The binder covers a face of beta strands, together with the neighbouring loops and a short stretch of helix, on a RusA family crossover junction endodeoxyribonuclease from Bacillota. Aromatic, polar and charged side chains all lie exposed on this surface. Every structure and outcome here is a model's prediction, and none has been measured.

Target sequence: MTSFTVHGEPQGKARPRAVRQSGAMHIYTPQKTKDYEREIAMAYKTQCSGMFSGAVSVTICAYFKIPKSASRKRVLEMIEDEIKPTKKPDADNIAKAVCDALNGIAYKDDSCVVQLNVEKFYAKEPYIRVYISEA

The binder is a nanobody, and its starting sequence is: QVQLQESGGGLVQAGGSLRLSCAASGRSITRIPVGWYRQAPGKERELVATIFSSGNTNYADSVRGRFTIARDNAKNTVYLQMNSLNPEDTAVYYCNAIDGLLPVKEADGYWGQGTQVTVSS

The two are predicted to dock like this:
Amino acid sequence: MTSFTVHGEPQGKARPRAVRQSGAMHIYTPQKTKDYEREIAMAYKTQCSGMFSGAVSVTICAYFKIPKSASRKRVLEMIEDEIKPTKKPDADNIAKAVCDALNGIAYKDDSCVVQLNVEKFYAKEPYIRVYISEA
Amino acid sequence: QVQLQESGGGLVQAGGSLRLSCAASGRSITRIPVGWYRQAPGKERELVATIFSSGNTNYADSVRGRFTIARDNAKNTVYLQMNSLNPEDTAVYYCNAIDGLLPVKEADGYWGQGTQVTVSS
Repeated sequence: MTSFTVHGEPQGKARPRAVRQSGAMHIYTPQKTKDYEREIAMAYKTQCSGMFSGAVSVTICAYFKIPKSASRKRVLEMIEDEIKPTKKPDADNIAKAVCDALNGIAYKDDSCVVQLNVEKFYAKEPYIRVYISEA
Repeated sequence: QVQLQESGGGLVQAGGSLRLSCAASGRSITRIPVGWYRQAPGKERELVATIFSSGNTNYADSVRGRFTIARDNAKNTVYLQMNSLNPEDTAVYYCNAIDGLLPVKEADGYWGQGTQVTVSS
């Protein structure tokens, strides 16, 4: 079992775009998503070691930045998880970005992920923390 | 600021049980991830159990089926029930809680001072 942290606002995998060029449809992933996935992979390589060989459980704790405009009372409610983030990116998109980024790095194939949980929180400084265990 | 205090360690014979406590003061830890780690002499600290805000739990294979992590919201405390102990469980046990107030690099969460568990054969 291991865990690692990725600094910055939680990001989700953007939907692939379909654009028509020269009469053909092209599907591609935006560069921002590729950069985030690379950052996740680097965080795993730096903070963790090895690769899981079997089925795994993945939990992602996503911490969104508390708005500077929030009152002192509202900040306390956010820290105590009385108020949860209900903004983009969606939980499923966050999970997709993390699982895709770790493919071939933390596990052979993301089909090895047999349990997946995402939890959203507020934090003074934004980040995600990823927990991986054998299932 | 959160301060964590581990307790409940000690000397126990193989096959015995102990219950560790991670009590927090300053702020609530009942809605954030809390992990138990252990460090044996000459080894790196390893994560052995985690409880998430949802109540979901994860365990290392070496302790699965023998250890149970649980939360008592009223006491702002997380427990590690350790059953069927063997000498390889001998280590200093630490709890760690992660919340959104601290810069991730500085704290990587909150750590207690640790409690020694020694299992004799």

Each mutant is made from the baseline, meaning the best design so far, and compared with it. Changes are always in the binder, whose three binding loops are CDR1, CDR2 and CDR3.

D99L replaces a CDR3 aspartate that only grazes target Y127. The mutant is predicted to come out behind the baseline, and it cannot be placed reliably on the target. So faint a contact does not explain the loss, though the aspartate may help shape its own loop.

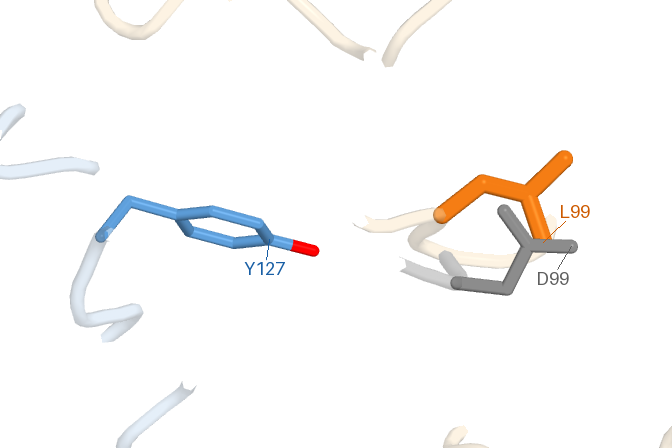
D99L is shown near target Y127, with the old side chain gray, the new one orange and target residues blue. Here and below, any dashes link polar atoms that lie close in one sampled model; the text goes by what most predictions agree on, which may be fewer bonds.

T50P/F52H/S54K/D108Y alters CDR2 and CDR3. Binder T50 rests on target Y131, F52 covers target T59, C61 and Y131, S54 hydrogen-bonds to target E119, and D108 forms a salt bridge with target R129. The prediction is a poorer binder than the baseline. No dependable pose emerges, and any of these disturbed contacts could be responsible.

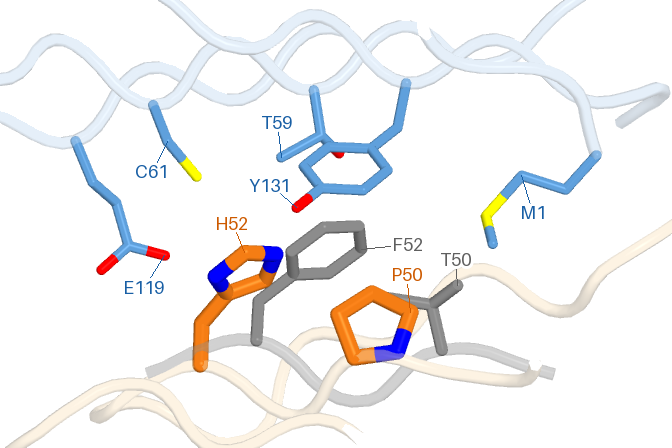
F52H and T50P are shown with target T59, C61 and Y131.

N58L changes a CDR2 asparagine lying against target M1 and S133. In the model it seems to help binding, so it is carried forward. The leucine touches target M1 and Y131, while binder T50 loses its contact with Y131. A nonpolar side chain probably suits the methionine and the aromatic ring better than an amide does.

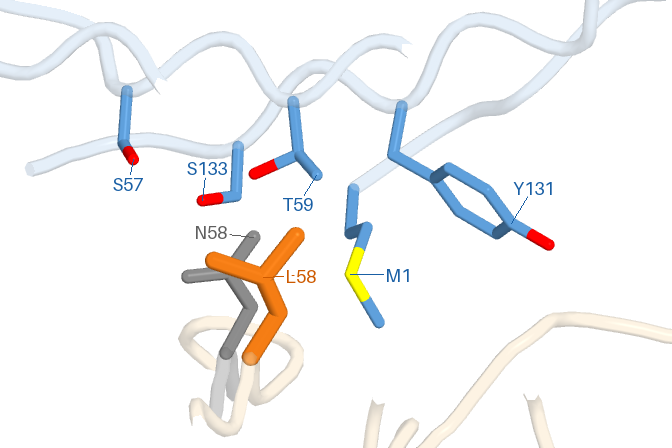
N58L is shown with target M1, Y131 and S133.

P33V/S53P removes a proline from CDR1 and puts one in CDR2. Both old residues touch target F121, and S53 also hydrogen-bonds to target E119. This mutant is expected to come out ahead and becomes the baseline. V33 brushes target C61, Y63 and Y131, while P53 keeps the F121 contact without the hydrogen bond. Elsewhere, binder R31 gains a salt bridge with target E80, and binder Y37 loses a hydrogen bond to target R129. Proline may steady CDR2 against the phenyl ring, but neither change can be credited alone.

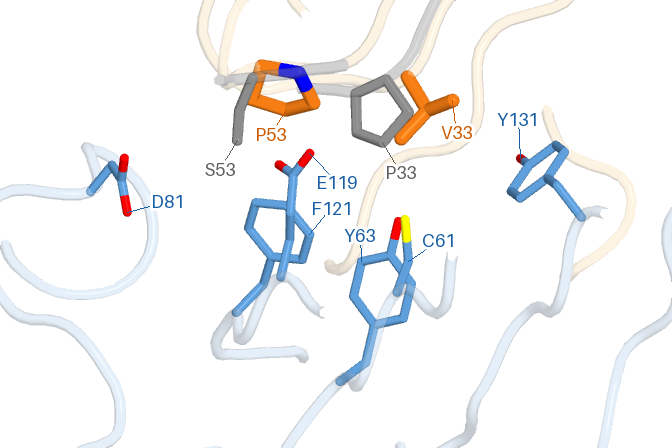
P33V and S53P appear with target Y63, E119 and F121.

R27Y/L58Y/V104L reaches all three loops. R27 leans on target I79 and hydrogen-bonds to its backbone, L58 touches target M1 and Y131, and V104 meets target H7 and E125. The result is predicted to be a far poorer binder, with no trustworthy placement. Losing the arginine's bond or crowding position 58 could account for it.

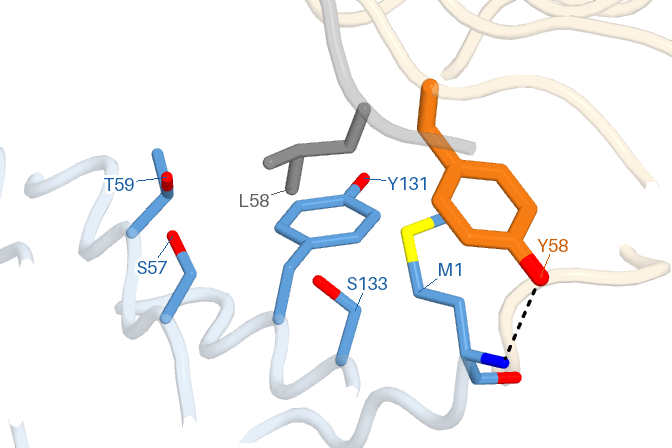
L58Y is shown beside target M1, Y131 and S133.

P53D/V104T puts polar groups where the proline meets target F121 and the valine meets target H7 and E125. The pair seems to hurt predicted binding badly, and the pose is uncertain. Burying a carboxylate against a phenyl ring is costly, which may be part of the reason.

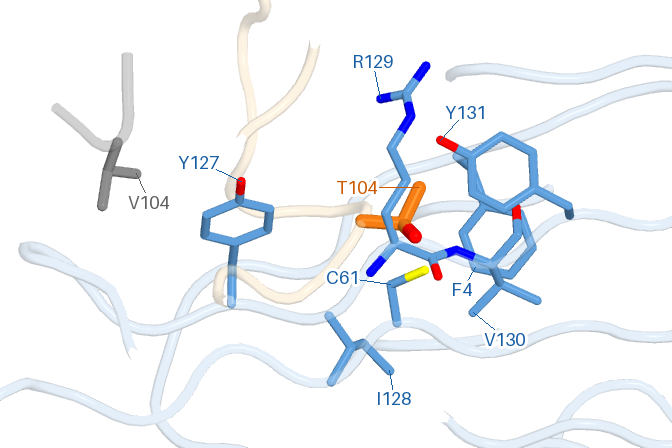
V104T is laid onto the earlier design's pose, with target Y127, R129 and Y131.

T30R/G100P changes a CDR1 threonine with no lasting target contact and a CDR3 glycine whose backbone hydrogen-bonds to that of target K124. It is predicted to fall far behind the baseline. Without a reliable complex, the contacts offer no explanation.

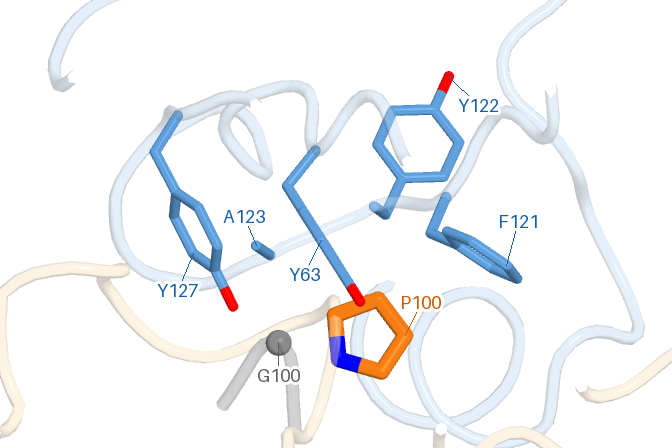
G100P is overlaid on the earlier design's pose, near target Y63, A123 and Y127.

R31L/G100A changes that same glycine, along with the CDR1 arginine that lies against target E80 and D81 and pairs its charge with E80. Predicted binding is on par with the baseline, which stays. L31 keeps both contacts but not the salt bridge. A100 retains the backbone bond and adds contacts with target Y63 and A123. Either the gain offsets the loss or neither matters much.

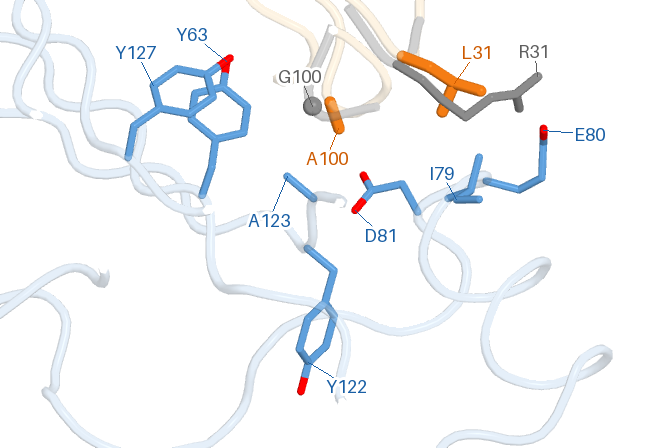
G100A and R31L appear with target Y63, E80, D81 and A123.

I98Q/V104L alters CDR3, where I98 rests against target R129 and V104 against target H7 and E125. In the model this seems to hurt binding. Q98 still touches R129, while L104 keeps H7 but loses E125. The lost contact may matter, or glutamine may suit the arginine's hydrocarbon stem less well than isoleucine.

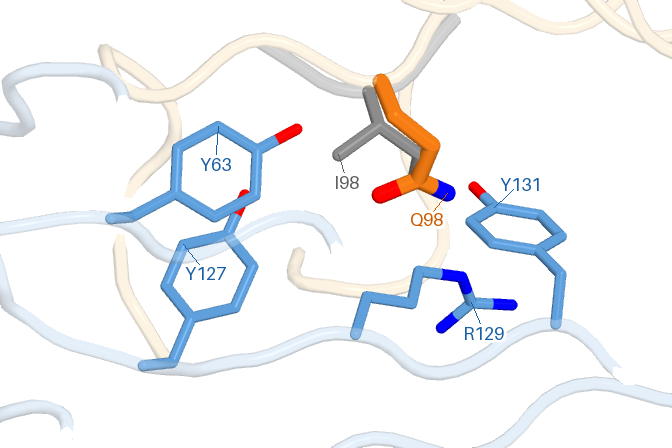
I98Q is shown with target Y127, R129 and Y131.

V33P/L58N restores two starting residues, replacing the valine that skims target C61, Y63 and Y131 and the leucine on target M1 and Y131. It is expected to finish far behind the baseline, and its placement is unresolved. This mutant is simply the starting design plus S53P, which suggests that P53 needs V33, L58 or both alongside it.

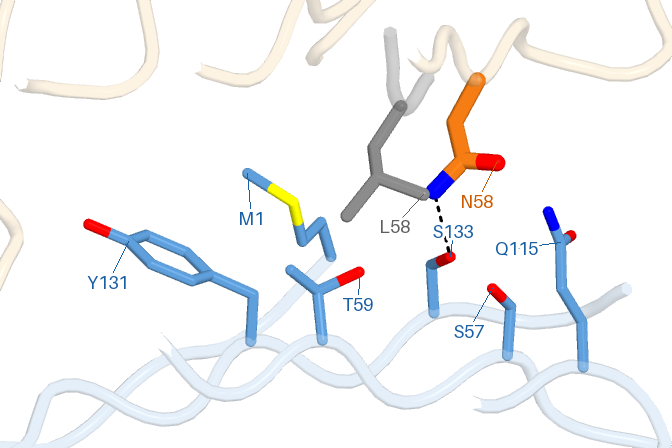
L58N is shown with target M1, Y131 and S133.

R27Y/P53R/G100T/V104L changes the residues bonded to the backbones of target I79 (R27) and K124 (G100), and those resting on target F121 (P53) and on H7 and E125 (V104). The model makes it a poorer binder than the baseline. Y27 loses steady contact, while R53 takes over the I79 bond and still touches F121. T100 trades the K124 bond for one to target Y127 and meets target Y63, and L104 only grazes target T5 and R129. Binder L47 also leaves target Y131. The new contacts apparently fail to repay those lost.

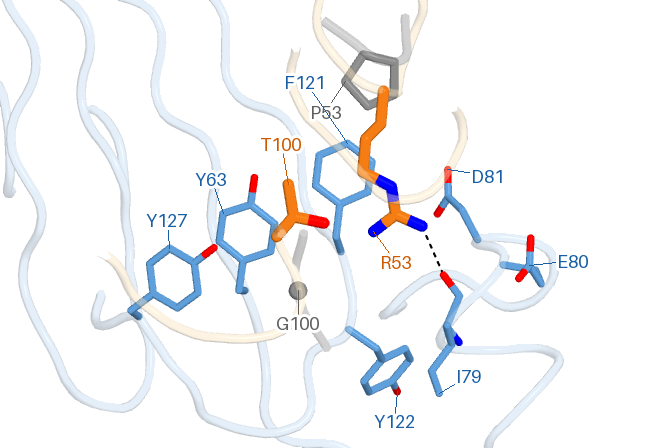
G100T and P53R appear with target Y63, I79, F121 and Y127.

R31G/G100P/A107I replaces the arginine paired with target E80, the glycine bonded to target K124, and a CDR3 alanine that scarcely reaches target T5 and R129. The combination seems to help predicted binding and becomes the baseline. G31 makes only glancing contact. P100 keeps the backbone bond while settling against target I79 and A123, and I107 lies on target T5 and Y127. Binder T50 regains target Y131, and V104 gains a backbone hydrogen bond to target E125 and contact with Y127. Added nonpolar packing plausibly outweighs the lost salt bridge. G100P fared very differently alongside T30R, so its context seems to matter.

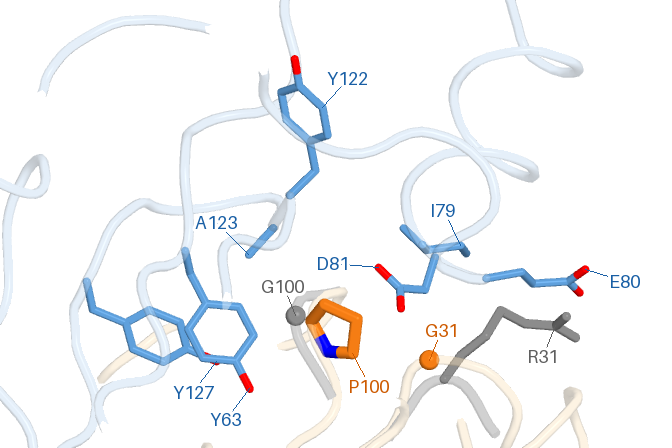
G100P and R31G appear with target I79, E80, D81 and A123.

G31W/T50V/F52R/I98Y alters the glycine skimming target I79, E80 and D81, the threonine on target Y131, the phenylalanine over target T59, C61 and Y131, and the isoleucine on target Y127 and R129. It is predicted to come out far behind, with no credible pose. A charge on the largely nonpolar patch under F52 is a plausible cause, although the two new aromatic residues could also crowd the interface.

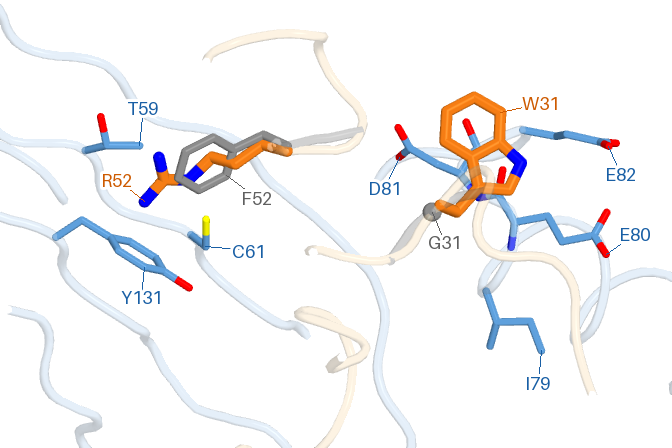
F52R and G31W are laid onto the earlier design's pose, with target C61, E80 and Y131.

S54F/L58Y puts rings in place of the serine bonded to target E119 and the leucine on target M1 and Y131. A far poorer binder is predicted, and the complex is poorly defined. Both mutants containing Y58 have dropped steeply, hinting that tyrosine is too bulky there, though neither isolates it.

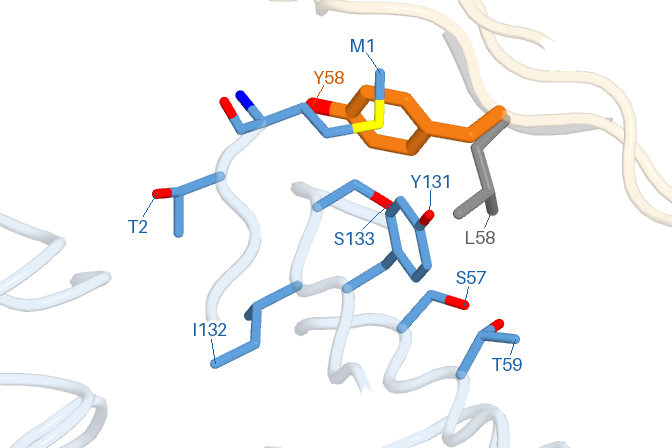
L58Y is overlaid on the earlier design's pose, near target M1, Y131 and S133.

T30R/S54G/P103T/K105G involves all three loops. T30 now touches target E80, S54 bonds to target E119, and P103 and K105 lightly brush target E125 and H7, respectively. Together the changes seem to help modelled binding, and all are kept. R30 lies against E80, T103 grazes target K124 and E125, and neither glycine holds a contact. Binder Y37 recovers its bond to target R129, P53 reaches target D81, and I107 reaches target H7, while V104 loses H7, Y127 and its bond to E125. Arginine may suit the acidic neighbourhood, or the loops may settle more favorably.

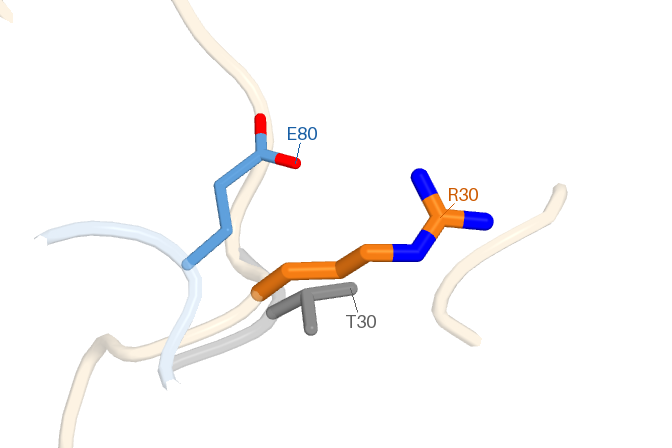
T30R is shown beside target E80.

Y59P changes a CDR2 tyrosine that hardly meets target M1 and S133. It is expected to land far behind the baseline, and no firm pose is found. Since little direct contact is at stake, proline probably distorts the binder's strand next to L58.

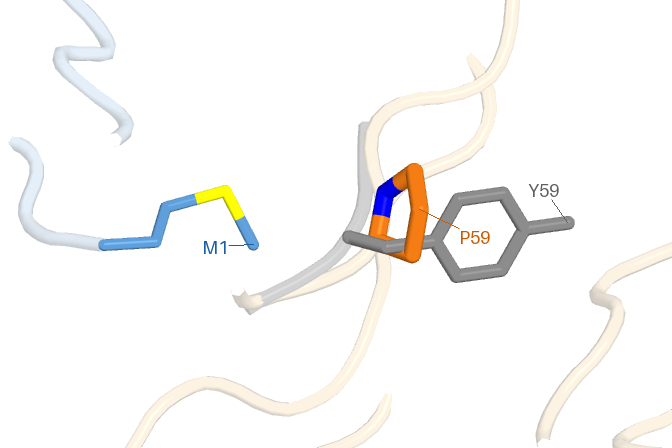
Y59P is laid onto the earlier design's pose, near target M1.

F52Y/L102F adds a hydroxyl to the ring covering target T59, C61 and Y131, and enlarges a CDR3 leucine that grazes target K124, E125 and Y127. The prediction is a far poorer binder that cannot be positioned with confidence. The hydroxyl may lack room or a bonding partner, but L102F could equally be responsible.

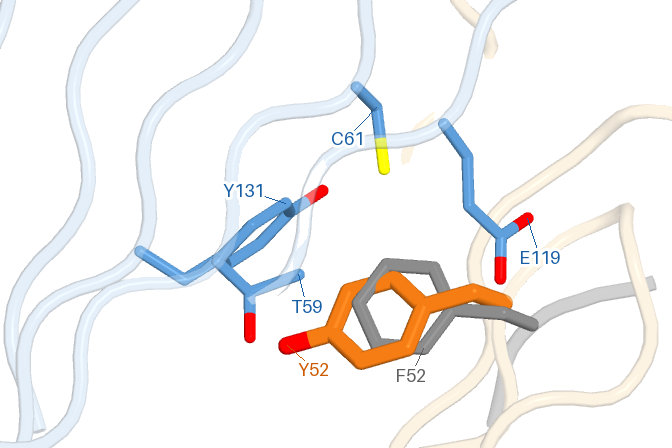
F52Y is shown with target T59, C61 and Y131.

The best design overall carries T30R/R31G/P33V/S53P/S54G/N58L/G100P/P103T/K105G/A107I. It is predicted to bind far better than the start, through a confidently modelled interface.

Final sequence: QVQLQESGGGLVQAGGSLRLSCAASGRSIRGIVVGWYRQAPGKERELVATIFPGGNTLYADSVRGRFTIARDNAKNTVYLQMNSLNPEDTAVYYCNAIDPLLTVGEIDGYWGQGTQVTVSS

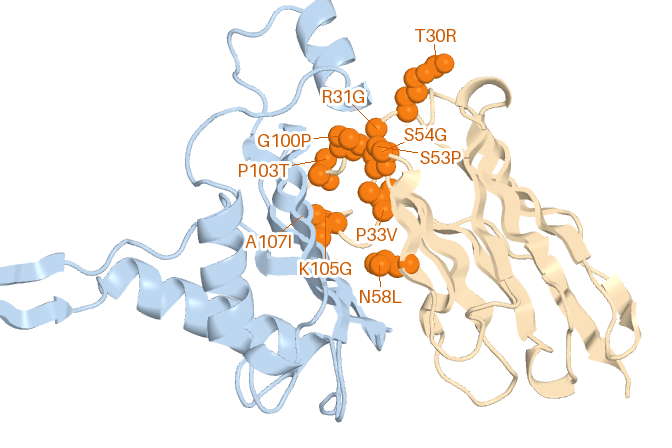
The whole final complex shows the target in pale blue, the binder in pale orange and the side chains that differ from the start as orange spheres.

Against this target, the predictions favor nonpolar cover over the exposed strands. Binder L47, T50, F52 and L58 gather around target Y131, and leucine at 58 is the only gain traced to a single change. Proline at 53 against target F121, and isoleucine at 107 against target T5, H7 and Y127, are favored in combination with other changes. So is proline at 100, which adds packing while preserving the backbone bond to target K124.

The favored design also keeps binder I98 and Y37 on target R129, R27 and L101 on target I79, and R64 bonded to the backbone of target E134, and it places an arginine at 30 beside target E80. The serine bonds to target E119 and the salt bridge from binder position 31 appear dispensable.

The predictions argue against leucine at 99 and proline at 59, even though the original residues hardly touch the target. With less certainty, because these changes came in groups, they also discourage replacing F52 or I98, putting a charge at 53, and enlarging L58 to tyrosine.